# Mutating a nanobody against an LXG domain

The target is the LXG domain of a WXG superfamily protein from Bacillota.

Target sequence: MRVKILEHELELANQLSAIEQLFMAIEEKLKDTGYAFTSLTVDGEKIETDYVLYLSQRIGEIKEIEVGVESFRTILAEIMASAEDYLGRARPEVEKLSAEFYQGPTEESWHKFTQLLEGLQWLLEVVTTLESYHPEKQNTPGWSGEFDEKIKQLQEALQNSDHVLLGDLLQYEISPLFSAIDKEIKELMKTEGYANDPN

Starting nanobody, numbered sequentially along the chain: QVQLVESGGGLVQAGGSLRLSCAASGRTSRITLMGWFRQAPGKEREFVAVVRLSDGSTDYAHSVKGRFTISRDNAKNTVYLQMNSLKPEDTAVYYCAVEVGRFGTGPLLYWGQGTQVTVSS

Modelled complex:
Amino acid sequence: MRVKILEHELELANQLSAIEQLFMAIEEKLKDTGYAFTSLTVDGEKIETDYVLYLSQRIGEIKEIEVGVESFRTILAEIMASAEDYLGRARPEVEKLSAEFYQGPTEESWHKFTQLLEGLQWLLEVVTTLESYHPEKQNTPGWSGEFDEKIKQLQEALQNSDHVLLGDLLQYEISPLFSAIDKEIKELMKTEGYANDPN
Amino acid sequence: QVQLVESGGGLVQAGGSLRLSCAASGRTSRITLMGWFRQAPGKEREFVAVVRLSDGSTDYAHSVKGRFTISRDNAKNTVYLQMNSLKPEDTAVYYCAVEVGRFGTGPLLYWGQGTQVTVSS
């Protein structure tokens, strides 16, 4: 099968192993180009999700794959906007949840905590990505290292069923971390020109 | 950065049933797809079943449709493959696979170590 990535063209065998080779080639060819992977067009059909499933079902018959790309700065702007939206909704909920843990958590409190852990893991991926593309803005292991440490502390307190410690971690560690990340994202958007451009 | 642990393989007579499980751990928030592939001796690895994490929808290889059922436990990041009406041709090493999204570079594909399923006639 023929694969087009930017101005590059390569040939891959119509075998299941070519799926990994395809994504390795995408990573290599897009490195340091300012473009990010967004989609595949497989024999004229554009797909934006479920790549492994789609390709594996058709691997023996695929003739051509075109790799879709987008400006990396555009994608980072979208991710930062999503993180700001999350932080705006999550910060007041973290403070409420902290108070719930001090007062004795309910089944609903534990459900909210599980959702928070999922949000924290997602936010860690955002921060890790920003660090990779803006290393001069922070020390390594900057934000991602501090973030990962606080997640570990939450998980340890959870294992010990230490409700007061969970409340303290939410109030004094997580809430200030969210405020600091929100501030840094806003500053990065302002100084690096990631702000959304109206028309 | 994602680890997969498979279990539930074994020996079973034709017409029998087995249930495979695959637990994902590590950075699981970016998993978009979980599923199963298999490799019979002397053959290429082939698709079996998948579940999409976005909406819970499933898809199956034609050879297993109606006999196999994939399901997911959201709380445990675990996928199951219920295999009913097993046939000797279902004999293979079964591999769990996950698709993990990445910003800017395309997905990563993680494989489990595989679990042997043997169907005797």
């Amino acid at each position: 099968m023929r694969v087009k990535i930017l101005e590059h063209e390569l040939e891959l065998a119509n075998q299941l192993s070519a799926i990994e080779q395809l994504f390795m080639a995408i990573e290599e060819k897009l490195k340091d180009t300012g473009y990010a992977f967004t989609s595949l067009t497989v024999d004229g059909e554009k797909i934006e999700t479920d790549y492994v499933l789609y390709l594996s079902q058709r691997i023996g018959e695929i003739k051509e794959i075109e790799v879709g790309v987008e400006s990396f700065r555009t994608i980072l702007a979208e991710i930062m906007a999503s993180a700001e939206d999350y932080l705006g909704r999550a910060r007041p909920e973290v403070e409420k949840l902290s108070a719930e843990f001090y007062q004795g958590p309910t089944e609903e409190s534990w459900h909210k905590f599980t959702q928070l852990l999922e949000g924290l893991q997602w936010l860690l991926e955002v921060v890790t990505t920003l660090e990779s593309y803006h290393p001069e803005k922070q020390n390594t292991p900057g934000w991602s290292g501090e973030f990962d440490e606080k997640i570990k502390q939450l998980q340890e307190a959870l294992q010990n069923s230490d409700h007061v410690l969970l409340g303290d971690l939410l109030q004094y560690e997580i809430s200030p971390l969210f405020s600091a990340i929100d501030k840094e994202i806003k500053e990065l958007m302002k100084t690096e020109g990631y702000a959304n451009d109206p028309n | 950065q994602v680890q997969l642990v498979e279990s539930g393989g074994g020996l079973v007579q034709a017409g029998g049933s087995l249930r495979l499980s695959c637990a994902a751990s590590g950075r699981t928030s970016r998993i978009t797809l979980m599923g199963w592939f298999r490799q019979a001796p002397g053959k290429e690895r082939e698709f079996v079943a998948v579940v999409r994490l976005s909406d819970g929808s499933t898809d199956y290889a034609h050879s297993v449709k109606g006999r196999f059922t994939i399901s997911r436990d959201n709380a445990k990041n675990t996928v199951y493959l219920q295999m009913n009406s097993l046939k000797p041709e279902d004999t293979a090493v079964y591999y769990c696979a996950v698709e993990v999204g990445r910003f800017g570079t395309g997905p990563l594909l993680y494989w489990g170590q595989g679990t042997q399923v043997t169907v005797s006639s």

All structures and outcomes here are computed predictions, and none has been confirmed by experiment.

Round 1. What does G26→V do at a CDR1 position that makes no consistent contact with the target? Prediction: The design ranks about the same, and the starting nanobody remains the template, the best design so far. Valine finds no steady partner either, which probably explains the indifference.

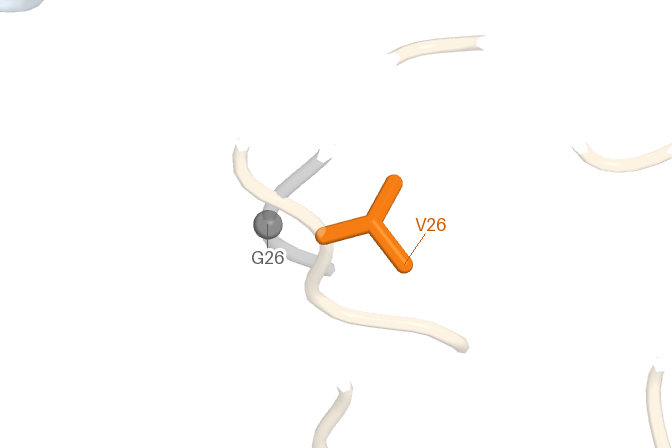
G26→V, with the old binder laid onto the new pose, the old residue gray and the new orange; target residues, blue in close-ups, are too distant to appear. These views use one predicted model apiece and draw its polar contacts as dashes; some don't hold up in repeat predictions, and the text doesn't count them.

Round 2. Binder R27 forms a salt bridge with target E125, E99 hydrogen-bonds to the backbone of target Y51 and V52, and F103 rests against target I79, E125, V126 and T129. What follows from R27→N, E99→L and F103→Y together? Prediction: The variant ranks far lower and cannot be placed reliably on the target. Leucine cannot make glutamate's hydrogen bonds, a plausible cause, though any of the three mutations may contribute.

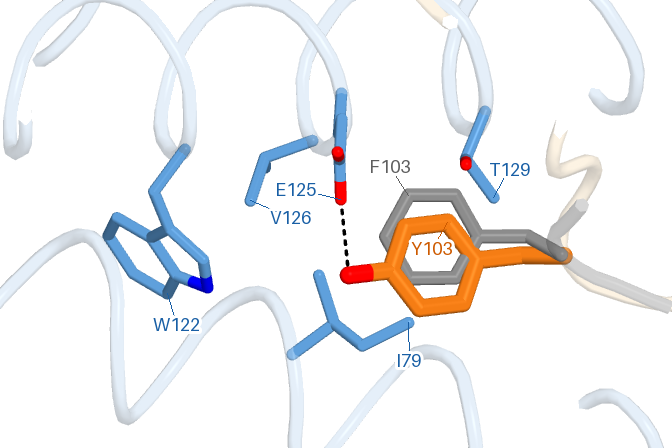
F103→Y with target I79, W122, E125, V126 and T129.

Round 3. What if E99→G alone removes the CDR3 side chain that bonds to target Y51 and V52? Prediction: Binding is expected to be far weaker, and no dependable pose emerges. The carboxylate likely anchors the nanobody by accepting hydrogen bonds from the target's backbone NH groups, although glycine may also loosen the loop.

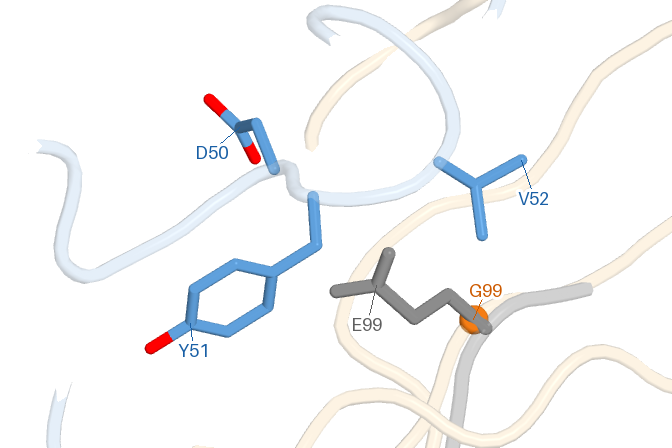
E99→G laid onto the earlier pose, with target D50, Y51 and V52.

Round 4. How does F103→I fare in CDR3, where the ring lies against target I79, E125, V126 and T129? Prediction: It ranks higher and becomes the template. Isoleucine retains contact with target I79, E125 and T129, while binder E99 loses its hold on target Y51. The contacts do not explain the gain, but a compact, branched side chain may fit between these helices more comfortably.

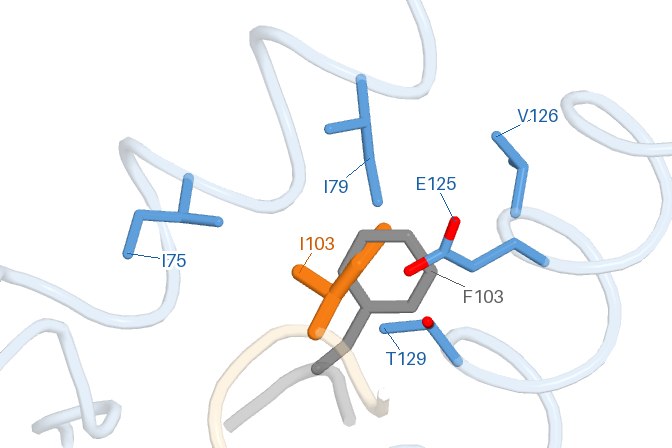
F103→I with target I75, I79, E125, V126 and T129.

Round 5. In CDR1, R30 leans on target E125 without forming a salt bridge. What comes of R30→L? Prediction: This design is predicted to bind more tightly, so the mutation is carried forward. Leucine spans target L124, E125 and T128, and binder S29 now reaches target D148 and I151. A nonpolar side chain probably suits the helix face around L124 and helps seat the loop.

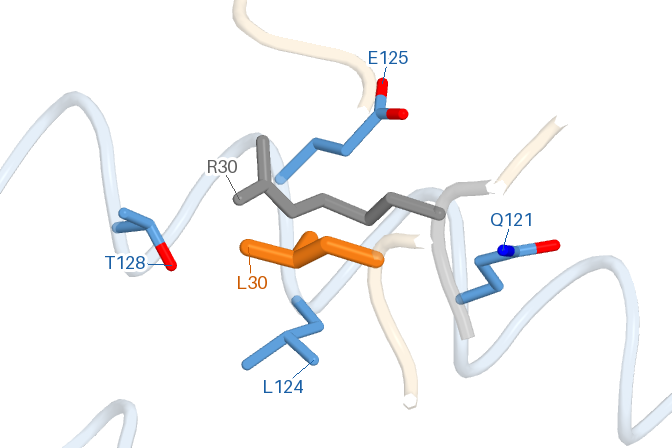
R30→L with target Q121, L124, E125 and T128.

Round 6. Binder R27 now hydrogen-bonds to target S144, S29 to target D148, and the G104 backbone to that of target F37. What is the effect of R27→H, S29→Y and G104→D? Prediction: The combination ranks far lower. Histidine has no lasting contact, and tyrosine moves to target Q121 and L124. Aspartate keeps the backbone bond but sits against target F72 and T129. Both the lost CDR1 bonds and a charge in largely nonpolar surroundings could be costly.

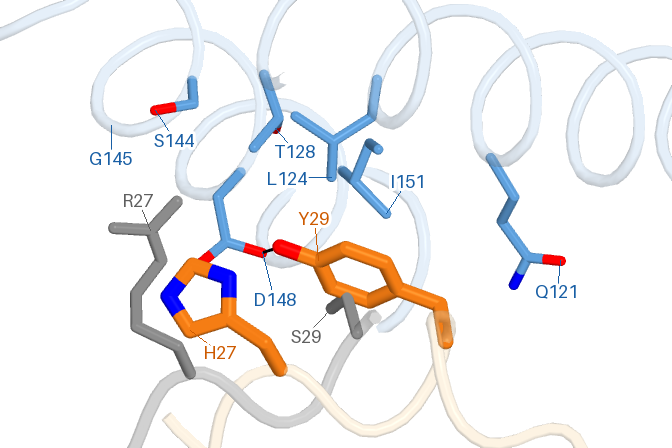
S29→Y and R27→H with target Q121, L124, T128, S144, G145, D148 and I151.

Round 7. What happens with I31→Y, L33→H and E99→M, given that I31 has no regular partner, L33 grazes target D50 and E99 lies against target V52? Prediction: Far weaker binding is computed, with no trustworthy placement. As with leucine and glycine at position 99, the missing carboxylate is a likely cause, though the CDR1 mutations may add to it.

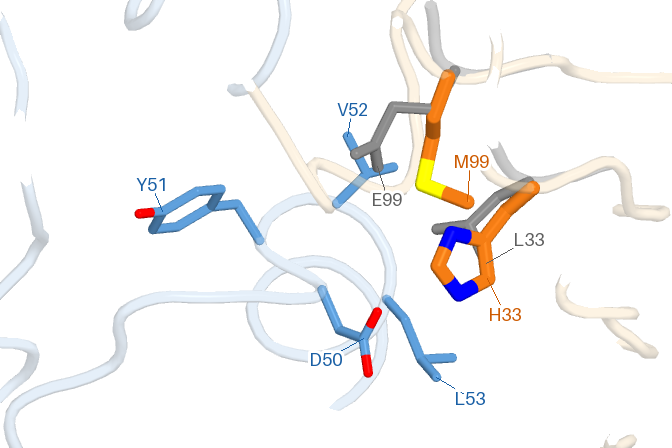
E99→M and L33→H laid onto the earlier pose, with target D50, Y51, V52 and L53.

Round 8. In CDR2, S54 brushes target E118 and D59 rests on target L53, while G106 in CDR3 skims target F23 and F37. Where do S54→T, D59→G and G106→S leave the design? Prediction: It ranks lower than the template. Serine settles against target F23, but threonine makes no stable contact and glycine gives up target L53. Uncovering that leucine may outweigh anything serine adds, although the effects cannot be separated.

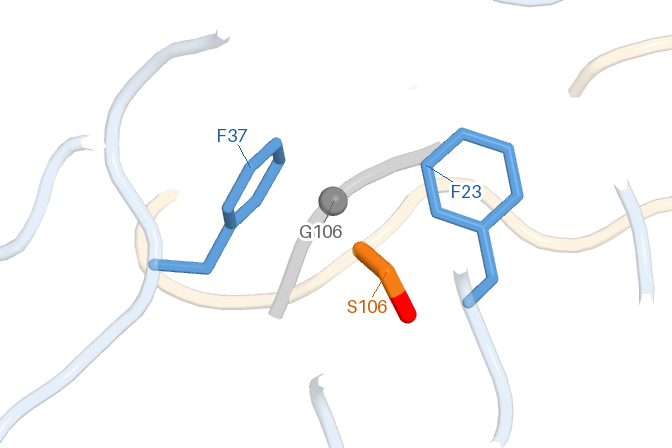
G106→S with target F23 and F37.

Round 9. Target D50 has a faint contact with binder L33 and a salt bridge with binder R52, and binder G104 bonds to the backbone of target F37. What do L33→P, R52→E and G104→A bring? Prediction: The variant is modelled to bind more weakly. Alanine adds contacts with target A36 and F72, but proline has no steady partner and several CDR1 hydrogen bonds disappear. Glutamate puts a negative charge beside target D50, so repulsion is a reasonable suspect.

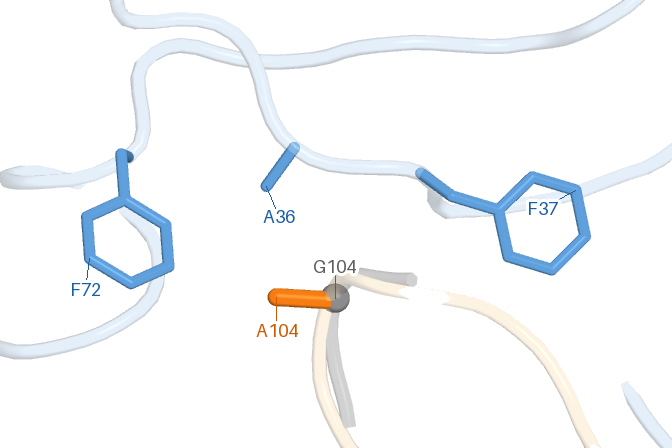
G104→A with target A36, F37 and F72.

Round 10. Does I103→L matter where isoleucine touches target I79, E125, V126 and T129? Prediction: Yes, the design ranks lower. Leucine reaches the same residues, while binder D59 loses target L53. Since the two side chains are equal in size, the position of the branch may decide the fit.

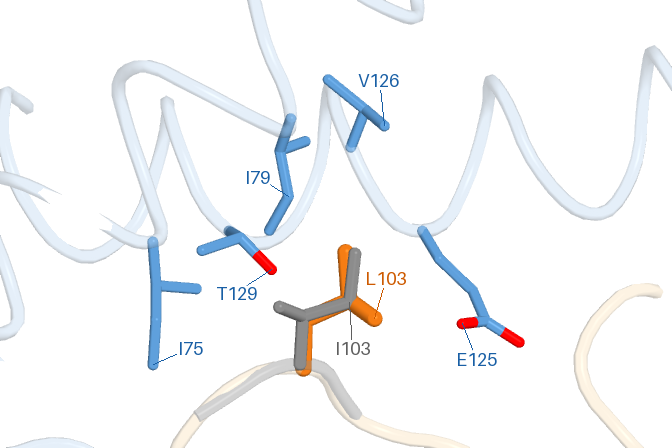
I103→L with target I75, I79, E125, V126 and T129.

Round 11. Binder T28 only just reaches target D148 and K152, S54 grazes target E118, and P107 nestles against target F23 and Y51. How do T28→R, S54→M and P107→R compare with the template? Prediction: They rank far lower. The pose shifts and CDR1 loses hydrogen bonds, with R28 and M54 making little or no contact. Binder R107 gains a salt bridge to target E27, which perhaps cannot replace proline's fit against the aromatic rings.

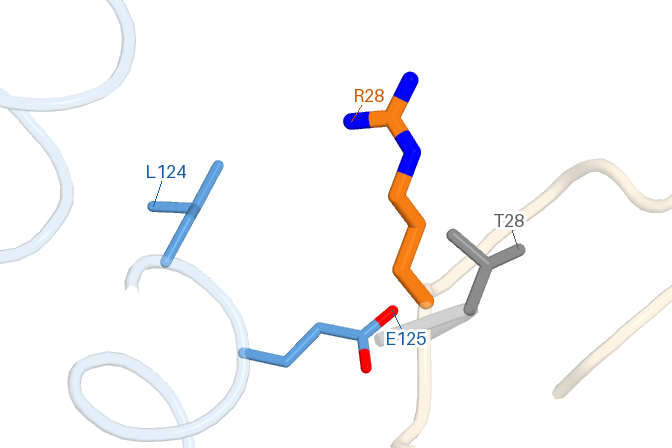
T28→R, with the old binder laid onto the new pose, beside target L124 and E125.

Round 12. What about T28→R with I31→Q and G104→V, where T28 lightly meets target D148 and K152, I31 has no consistent contact, and G104 bonds to target F37? Prediction: This variant is expected to bind far more weakly. Its pose is too uncertain for contacts to explain why. Valine's branch near the backbone might strain CDR3, but T28→R also appears in the previous large drop.

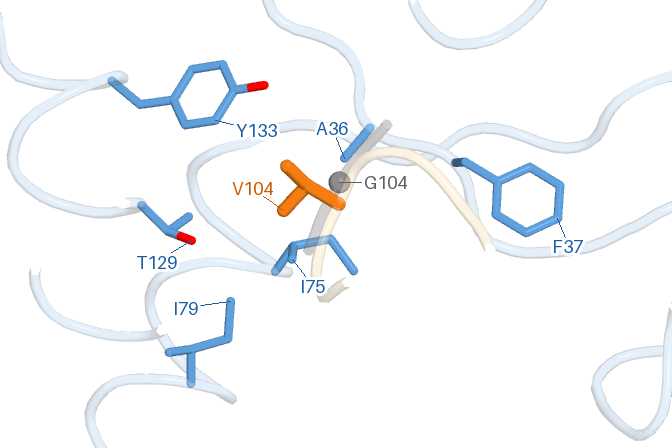
G104→V with target A36, F37, I75, I79, T129 and Y133.

Round 13. With binder L30 now in place, what does the reversal I103→F do to the fit against target I79, E125, V126 and T129? Prediction: Phenylalanine ranks lower, and isoleucine stays. The ring keeps those partners and adds target W122, and its backbone bonds to target E125. Shape therefore seems to matter more here than extra contacts.

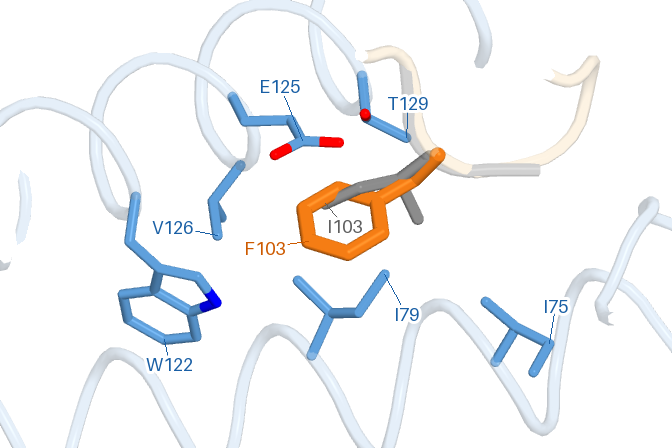
I103→F with target I75, I79, W122, E125, V126 and T129.

Round 14. Binder G106 makes only glancing contact with target F23 and F37. What does G106→P change? Prediction: Tighter binding is predicted, and proline joins the template. Its ring sits against target F23, I26 and F37. It probably fills a hydrophobic patch while stiffening CDR3, and the gain comes even though binder E99 now lies near the like charge of target D50.

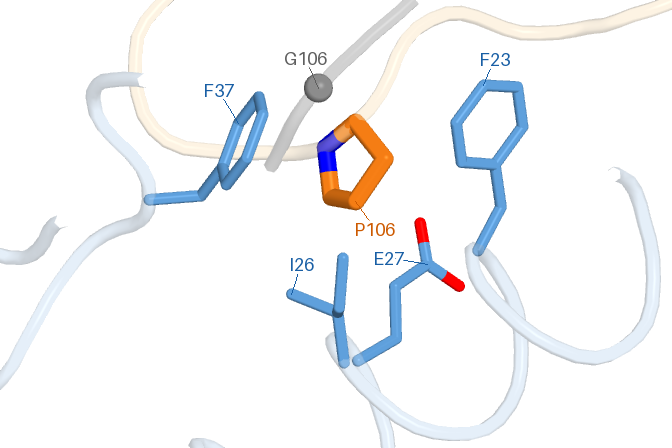
G106→P with target F23, I26, E27 and F37.

Round 15. Binder L33 now rests on target D50 and D59 on target L53, while G104 offers only its backbone bond to target F37. What results from L33→N, D59→F and G104→L? Prediction: The design ranks higher, and all three mutations are kept. Asparagine hydrogen-bonds to target D50, and phenylalanine covers target L53 and Q57. Leucine preserves the backbone bond while reaching target A36, F72, I75, L76, I79 and T129. Each looks chemically suited to its site, but none can be credited alone.

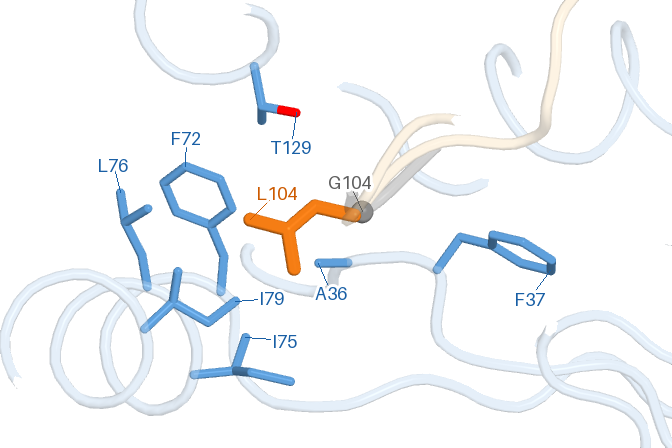
G104→L with target A36, F37, F72, I75, L76, I79 and T129.

The design from round 15 is the best overall and ranks far higher than the starting nanobody. It carries R30→L, L33→N, D59→F, F103→I, G104→L and G106→P.

Final sequence: QVQLVESGGGLVQAGGSLRLSCAASGRTSLITNMGWFRQAPGKEREFVAVVRLSDGSTFYAHSVKGRFTISRDNAKNTVYLQMNSLKPEDTAVYYCAVEVGRILTPPLLYWGQGTQVTVSS

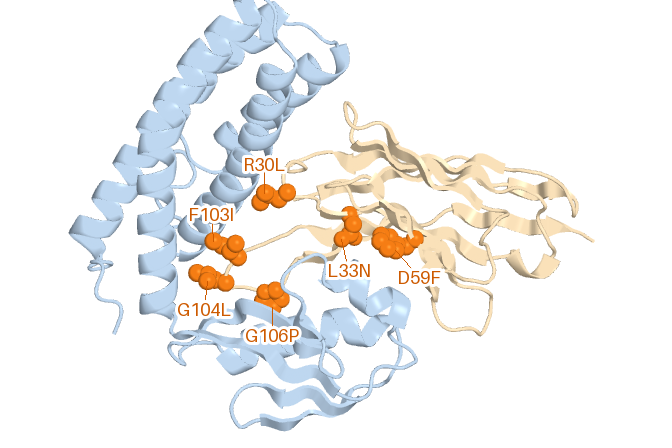
The whole final complex, with the target pale blue, the binder pale orange and the side chains that differ from the start as orange spheres.

What does this target want from a binder? The predictions favor a largely hydrophobic CDR3 with polar anchors: E99 bonded to the target backbone at Y51 to L53, R102 paired with target E27, and the backbone of position 104 bonded to target F37. Single mutations support glutamate at 99, isoleucine over leucine or phenylalanine at 103, proline at 106 and, in CDR1, leucine at 30. Leucine at 104, phenylalanine at 59 and asparagine at 33 are favored as a group.

The clearest thing to avoid is replacing binder E99, since every design without it ranks far lower. With less certainty, because the mutations come in combinations, the predictions favor keeping binder R27, T28, S29 and P107, and avoiding a negative charge at 52 or aspartate or valine at 104.